# A minibinder on the helical face of a response regulator

The target is a two-component response regulator protein from Pirellulaceae, possibly a single domain of it: MQSLHVLVIEDDVDFANTLEMTLRASHHHVTVTHNWLSVMAKLRTDDFDLIVADVETPTGNGLTALEFLNQDDAVAKIEKVFVTGRDDAETMRRCREMNAAYLHKTPRVFAELDEFVRSICNTPARVHA

The starting binder has 63 residues: MSEKLRTVVFVFPRRDENGEPMLRVYTFIREEGVDPNDGAIVISRRVYPDGTVVLDSVLRFAQ

Here is the predicted structure of the unmutated complex.
Amino acid sequence: MQSLHVLVIEDDVDFANTLEMTLRASHHHVTVTHNWLSVMAKLRTDDFDLIVADVETPTGNGLTALEFLNQDDAVAKIEKVFVTGRDDAETMRRCREMNAAYLHKTPRVFAELDEFVRSICNTPARVHA
Amino acid sequence: MSEKLRTVVFVFPRRDENGEPMLRVYTFIREEGVDPNDGAIVISRRVYPDGTVVLDSVLRFAQ
Repeated sequence: MQSLHVLVIEDDVDFANTLEMTLRASHHHVTVTHNWLSVMAKLRTDDFDLIVADVETPTGNGLTALEFLNQDDAVAKIEKVFVTGRDDAETMRRCREMNAAYLHKTPRVFAELDEFVRSICNTPARVHA
Repeated sequence: MSEKLRTVVFVFPRRDENGEPMLRVYTFIREEGVDPNDGAIVISRRVYPDGTVVLDSVLRFAQ
């Protein structure tokens, strides 16, 4: 089973801990951040395969921040999944434009996240045949 | 004591779309003592070896 290096961006500590526990149970390496300065510090020092981010926070918008950071190709190429309570068409459109997955916050979201990450592990990326 | 603004700079060595080396530089300007996600201004620039600076964008996080 392939292990991914996952960056979690979520300012709700309890939800972030549950995301972390879910991913670690599938043997992934997880870094949790709760603010954008910490995100920048981690992106400077570590390489990540996947970003898991909330769209809405009390103090900002995760979509807006990652749209901004995606101007850097090194960040743009990192697979992204947004986990959010928003279900409006505009939010879904912005995720699609970023080539990011979208998961709605429901009781099933942790199982859905695990399924999504497993699909990434099974996709032959950067294959030279 | 009463100085509330902080500037934090992140520098990423990168290559642009033509393979030319450059530095991608983010400058965060925010009020100290306030939530790091609140009220920050972020300036993104590319800095080339010949001294050329390209301003890419400015982001203001919500207050």

The site lies mainly on the target's helices, where W36, L37, M40, A41, L43, A65, F68 and L69 form a nonpolar surface bordered by N35, R44, Q71 and D72. The binder covers it with four strands and nearby loops. Every structure and binding outcome here is computed, not measured. Each design is made from and compared with the reference, the best design so far.

## The sheet over F68 and L37

V42A is predicted to diminish binding. In the reference, V42 on binder strand 3 rests against the target's F68. The variant cannot be placed reliably on the target, so its contacts are unknown, but alanine may be too short to cover that ring.

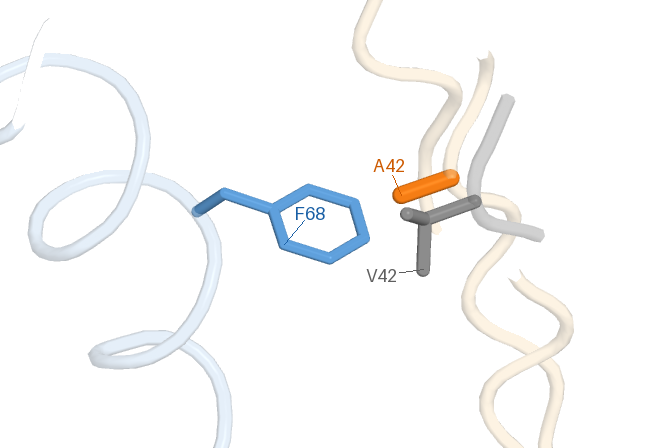
V42A beside the target's F68, with the old side chain in gray, the new one in orange and target residues in blue. Only one of the repeated predictions is pictured each time, with dashes for its possible hydrogen bonds; some don't hold up in repeat predictions, and the text doesn't count them.

F10M/S57I scores far below the reference. The binder's F10, on strand 1, normally lies across the target's L37, M40 and A41, while S57, on strand 4, touches the target's F68 and hydrogen-bonds to Q71. The pair removes both an aromatic ring and a hydroxyl. With the resulting pose uncertain, this design cannot tell us which loss matters.

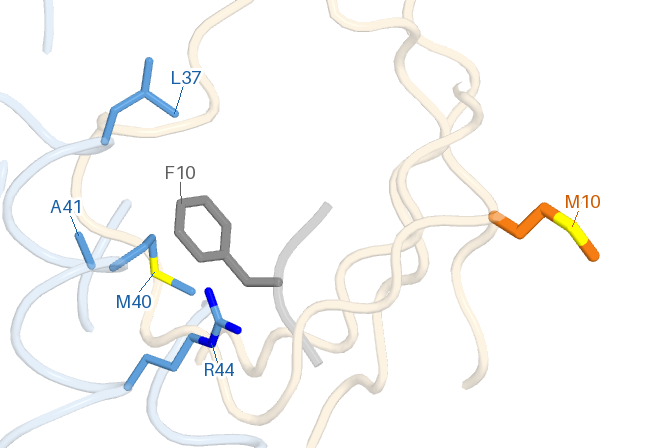
F10M near the target's L37, M40, A41 and R44, with the variant laid onto the earlier design's pose.

R30W comes out ahead in the prediction and becomes the reference. The arginine on binder strand 2 only grazes the target's L37, and the tryptophan makes no consistent contact here. The binder's P36 also loses touch with the target's N35. Tryptophan might suit these nonpolar surroundings better than a charge does, but the contacts do not explain the gain.

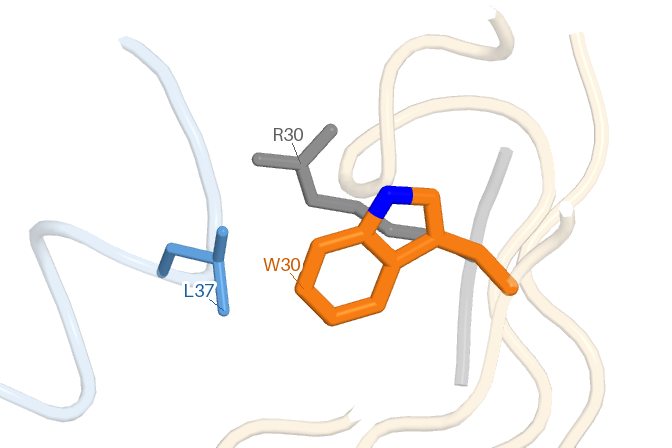
R30W beside the target's L37.

## The binder's tail and the edge at R44

A62R scores level with the reference and is not kept. Alanine in the binder's tail brushes the target's T59 and G60, and arginine brushes only T59. The longer, charged side chain apparently finds no useful partner.

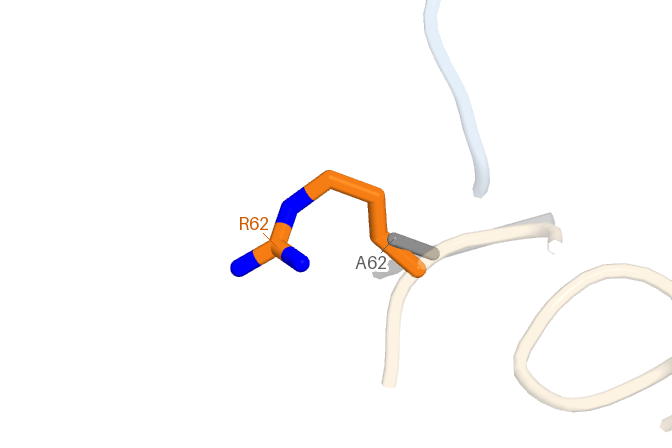
A62R, with no target residue close enough to be drawn.

V11P/A62G is predicted to boost binding, and both substitutions are carried forward. On binder strand 1, proline retains valine's backbone hydrogen bond to the target's R44 and adds close contact with that residue. Glycine in the tail gives up alanine's faint contacts. Proline's ring may steady the backbone beside R44, although neither substitution can be credited separately.

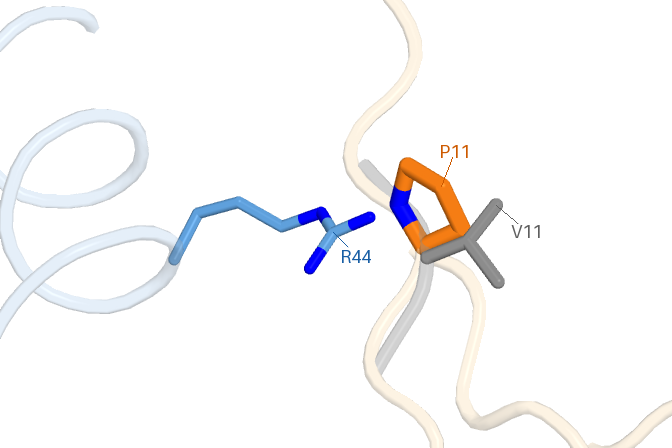
V11P beside the target's R44.

## Aromatic rings around M40

F12G/F28Y comes out far behind in the prediction. The binder's F12 had covered the target's M40, L43 and R44, and its F28 had met L37 and M40. Glycine removes the first side chain entirely, while tyrosine adds a polar hydroxyl to the second. Either could disturb a nonpolar interface, and the variant yields no dependable pose.

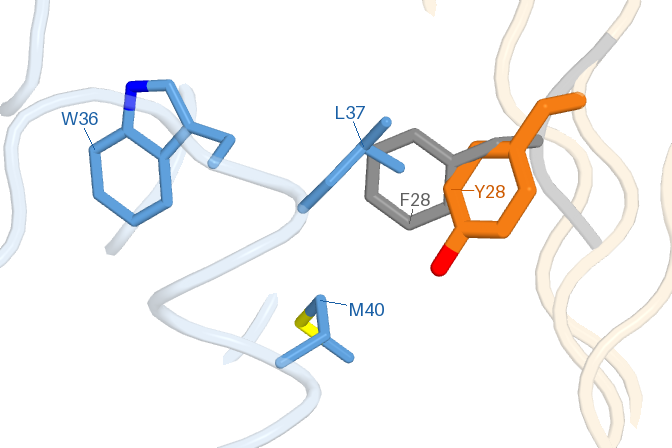
F28Y near the target's W36, L37 and M40, with the variant laid onto the earlier design's pose.

F12N is predicted to diminish binding sharply. Asparagine loses the ring's contacts with the target's M40 and L43 and only skims R44. This single substitution suggests that binder position 12 needs a large nonpolar side chain, which neither asparagine nor glycine supplies.

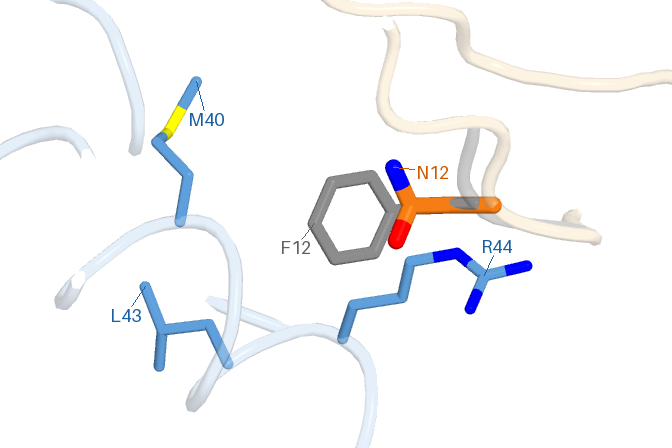
F12N facing the target's M40, L43 and R44.

## The margins of the interface

E31P leaves predicted binding essentially unchanged, so the reference stands. Neither residue at this position on binder strand 2 touches the target consistently, which may explain why so different a side chain is tolerated.

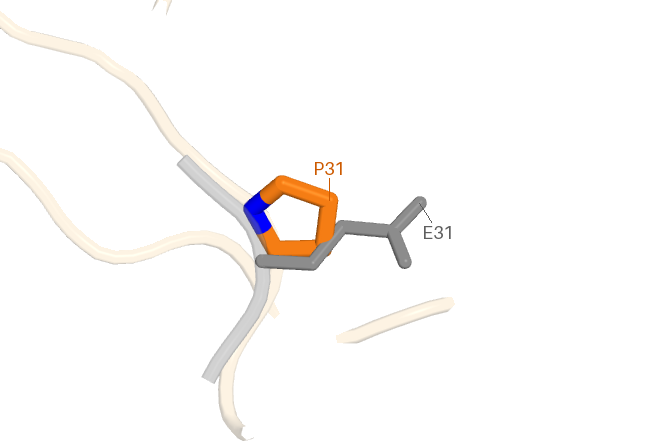
E31P, with no target residue near enough to be shown.

F61L scores about the same as the reference and is not adopted. Phenylalanine in the binder's tail meets the target's W36 and A65, whereas leucine keeps only W36. The contact with A65 seems to contribute little.

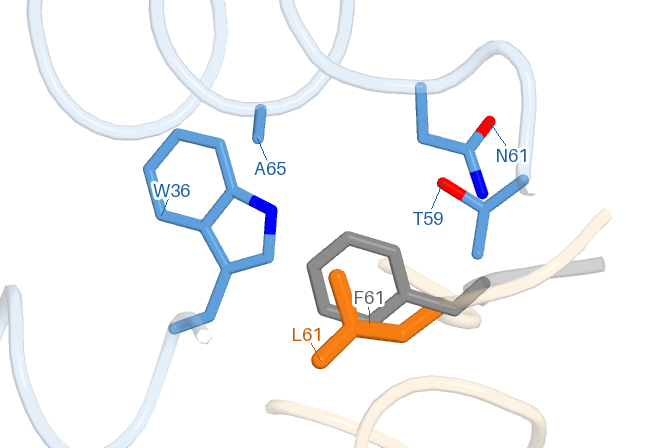
F61L among the target's W36, T59, N61 and A65.

## The face from L37 to D72

F10M, now by itself, scores far below the reference. Methionine still reaches the target's L37 and M40 but loses A41. A flexible chain probably cannot fill the space as a flat ring does, even though both are hydrophobic. This substitution could account for the earlier F10M/S57I result, leaving the effect of S57I unknown.

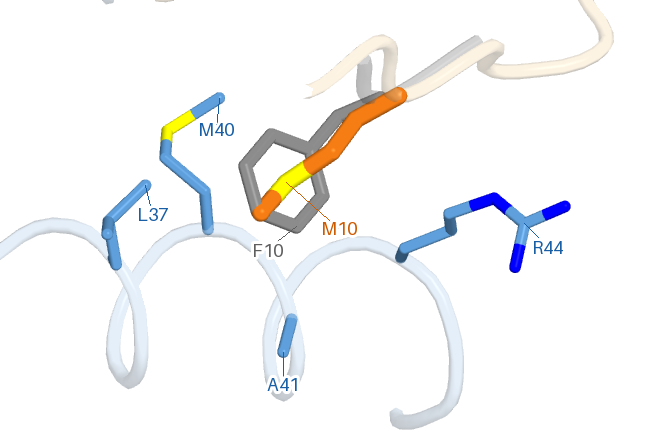
F10M against the target's L37, M40, A41 and R44.

With S44Y, the design falls far behind in the prediction. Serine on binder strand 3 makes only light contact with the target's F68. Tyrosine presses against it, and the binder's R24 gains a salt bridge to the target's D72. These added contacts do not explain the drop. One possibility is that the bulky ring crowds the neighboring side chains.

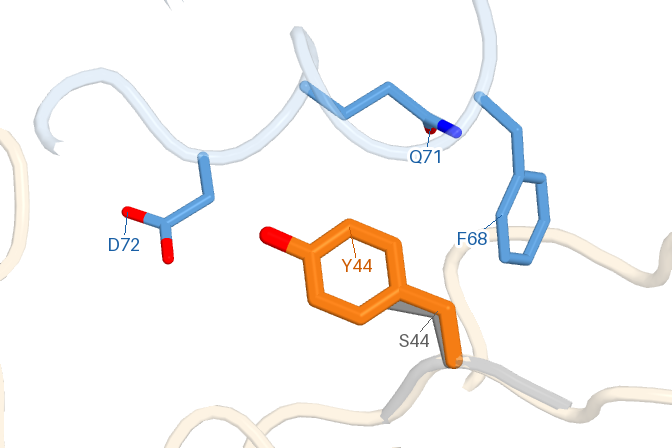
S44Y near the target's F68, Q71 and D72.

F10V/R24L is predicted to diminish binding greatly. Valine at binder position 10 contacts the target's M40 and R44 but gives up L37 and A41, while the binder's V8 picks up L37. Leucine at position 24, on strand 2, stays against the target's D72 without arginine's complementary charge. Losing the ring is a plausible cause, given F10M, but the two effects cannot be separated.

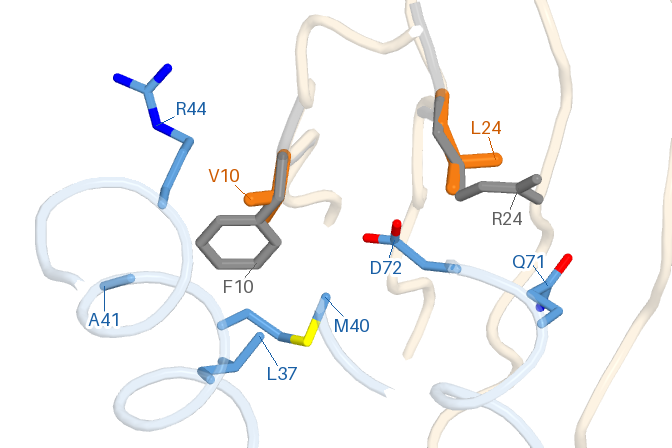
F10V/R24L with the target's L37, M40, A41, R44, Q71 and D72.

F10N also scores far below the reference. Its pose is too uncertain to show what becomes of the contacts with the target's L37, M40 and A41. Methionine, valine and asparagine differ in polarity and shape, yet all lack the broad aromatic face that this patch appears to favor.

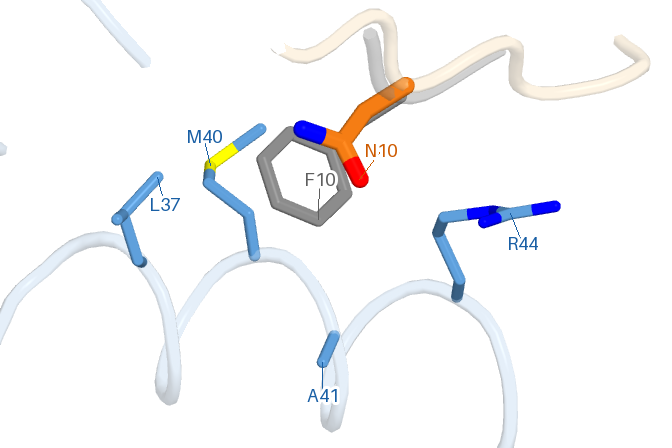
F10N near the target's L37, M40, A41 and R44.

R24N comes out behind in the prediction. The binder's arginine lies against the target's D72, which the shorter, neutral asparagine hardly reaches. Both length and positive charge may help beside this acidic residue.

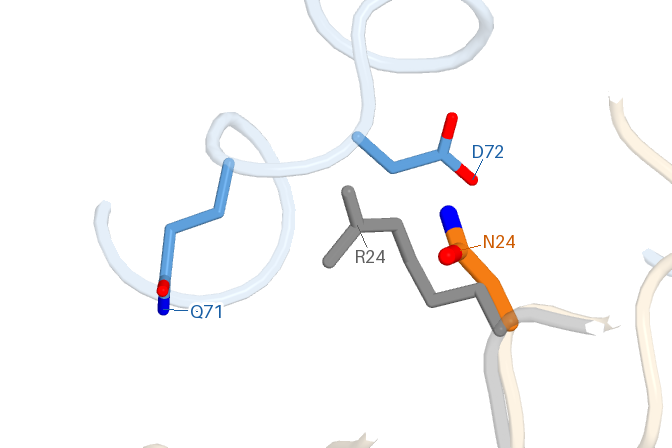
R24N beside the target's Q71 and D72.

## The loops around W36

N37D scores above the reference and replaces it. In this binder loop, asparagine touches the target's N35 and hydrogen-bonds to the backbone of W36. Aspartate preserves both interactions and also nestles against W36. Its negative charge may suit the exposed backbone NH groups at the start of the target's helix, an arrangement that resembles a helix cap.

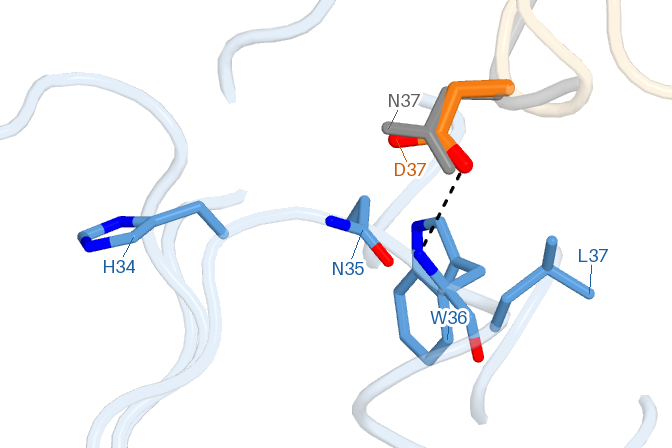
N37D beside the target's H34, N35, W36 and L37.

F61L, tried on this new reference, again makes no appreciable difference to predicted binding and is not kept. The binder's phenylalanine sits against the target's W36 and A65, while leucine only brushes them. Close packing here seems dispensable in both backgrounds.

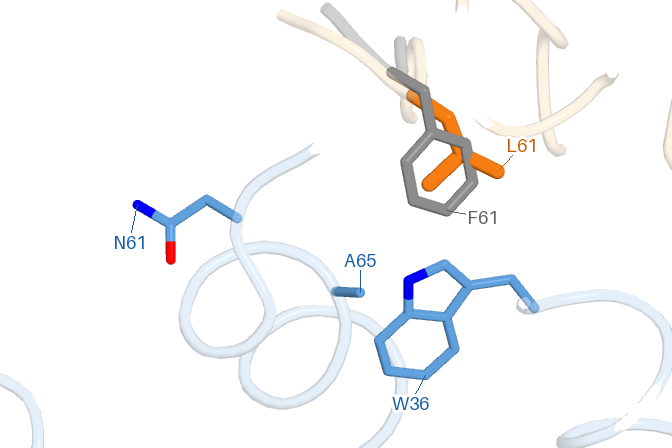
F61L near the target's W36, N61 and A65.

## What the target wants from a binder

The best design overall carries V11P/R30W/N37D/A62G and scores far above the start. Its predicted interface is confident, and in this model the binder's W30 does rest on the target's L37.

Its sequence is: MSEKLRTVVFPFPRRDENGEPMLRVYTFIWEEGVDPDDGAIVISRRVYPDGTVVLDSVLRFGQ

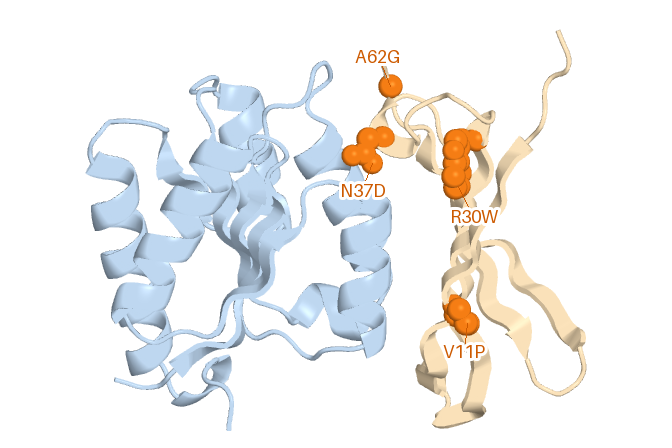
The whole final complex, with the target in pale blue, the binder in pale orange and side chains that differ from the start as orange spheres.

The predictions favor large aromatic side chains at binder positions 10 and 12, covering the target's L37, M40, A41, L43 and R44. The binder's Y26 and F28 extend this cover in the model, though neither is tested alone. Against the target's F68, valine is preferred to alanine at binder position 42, and small serine to tyrosine at 44.

Around that core, the predictions favor arginine at binder position 24 beside the target's D72, aspartate at 37 by the backbone of W36, and tryptophan at 30 near L37. Proline at 11, next to the target's R44, is supported only together with glycine at 62. The binder's R14 forms a modelled salt bridge with D72 but is never varied. Binder positions 31, 61 and 62 tolerate the substitutions tried.

The changes to avoid, according to the predictions, are replacing the binder's F10 or F12 with smaller, more flexible or polar residues, shortening its V42 or R24, and putting a bulky ring at position 44.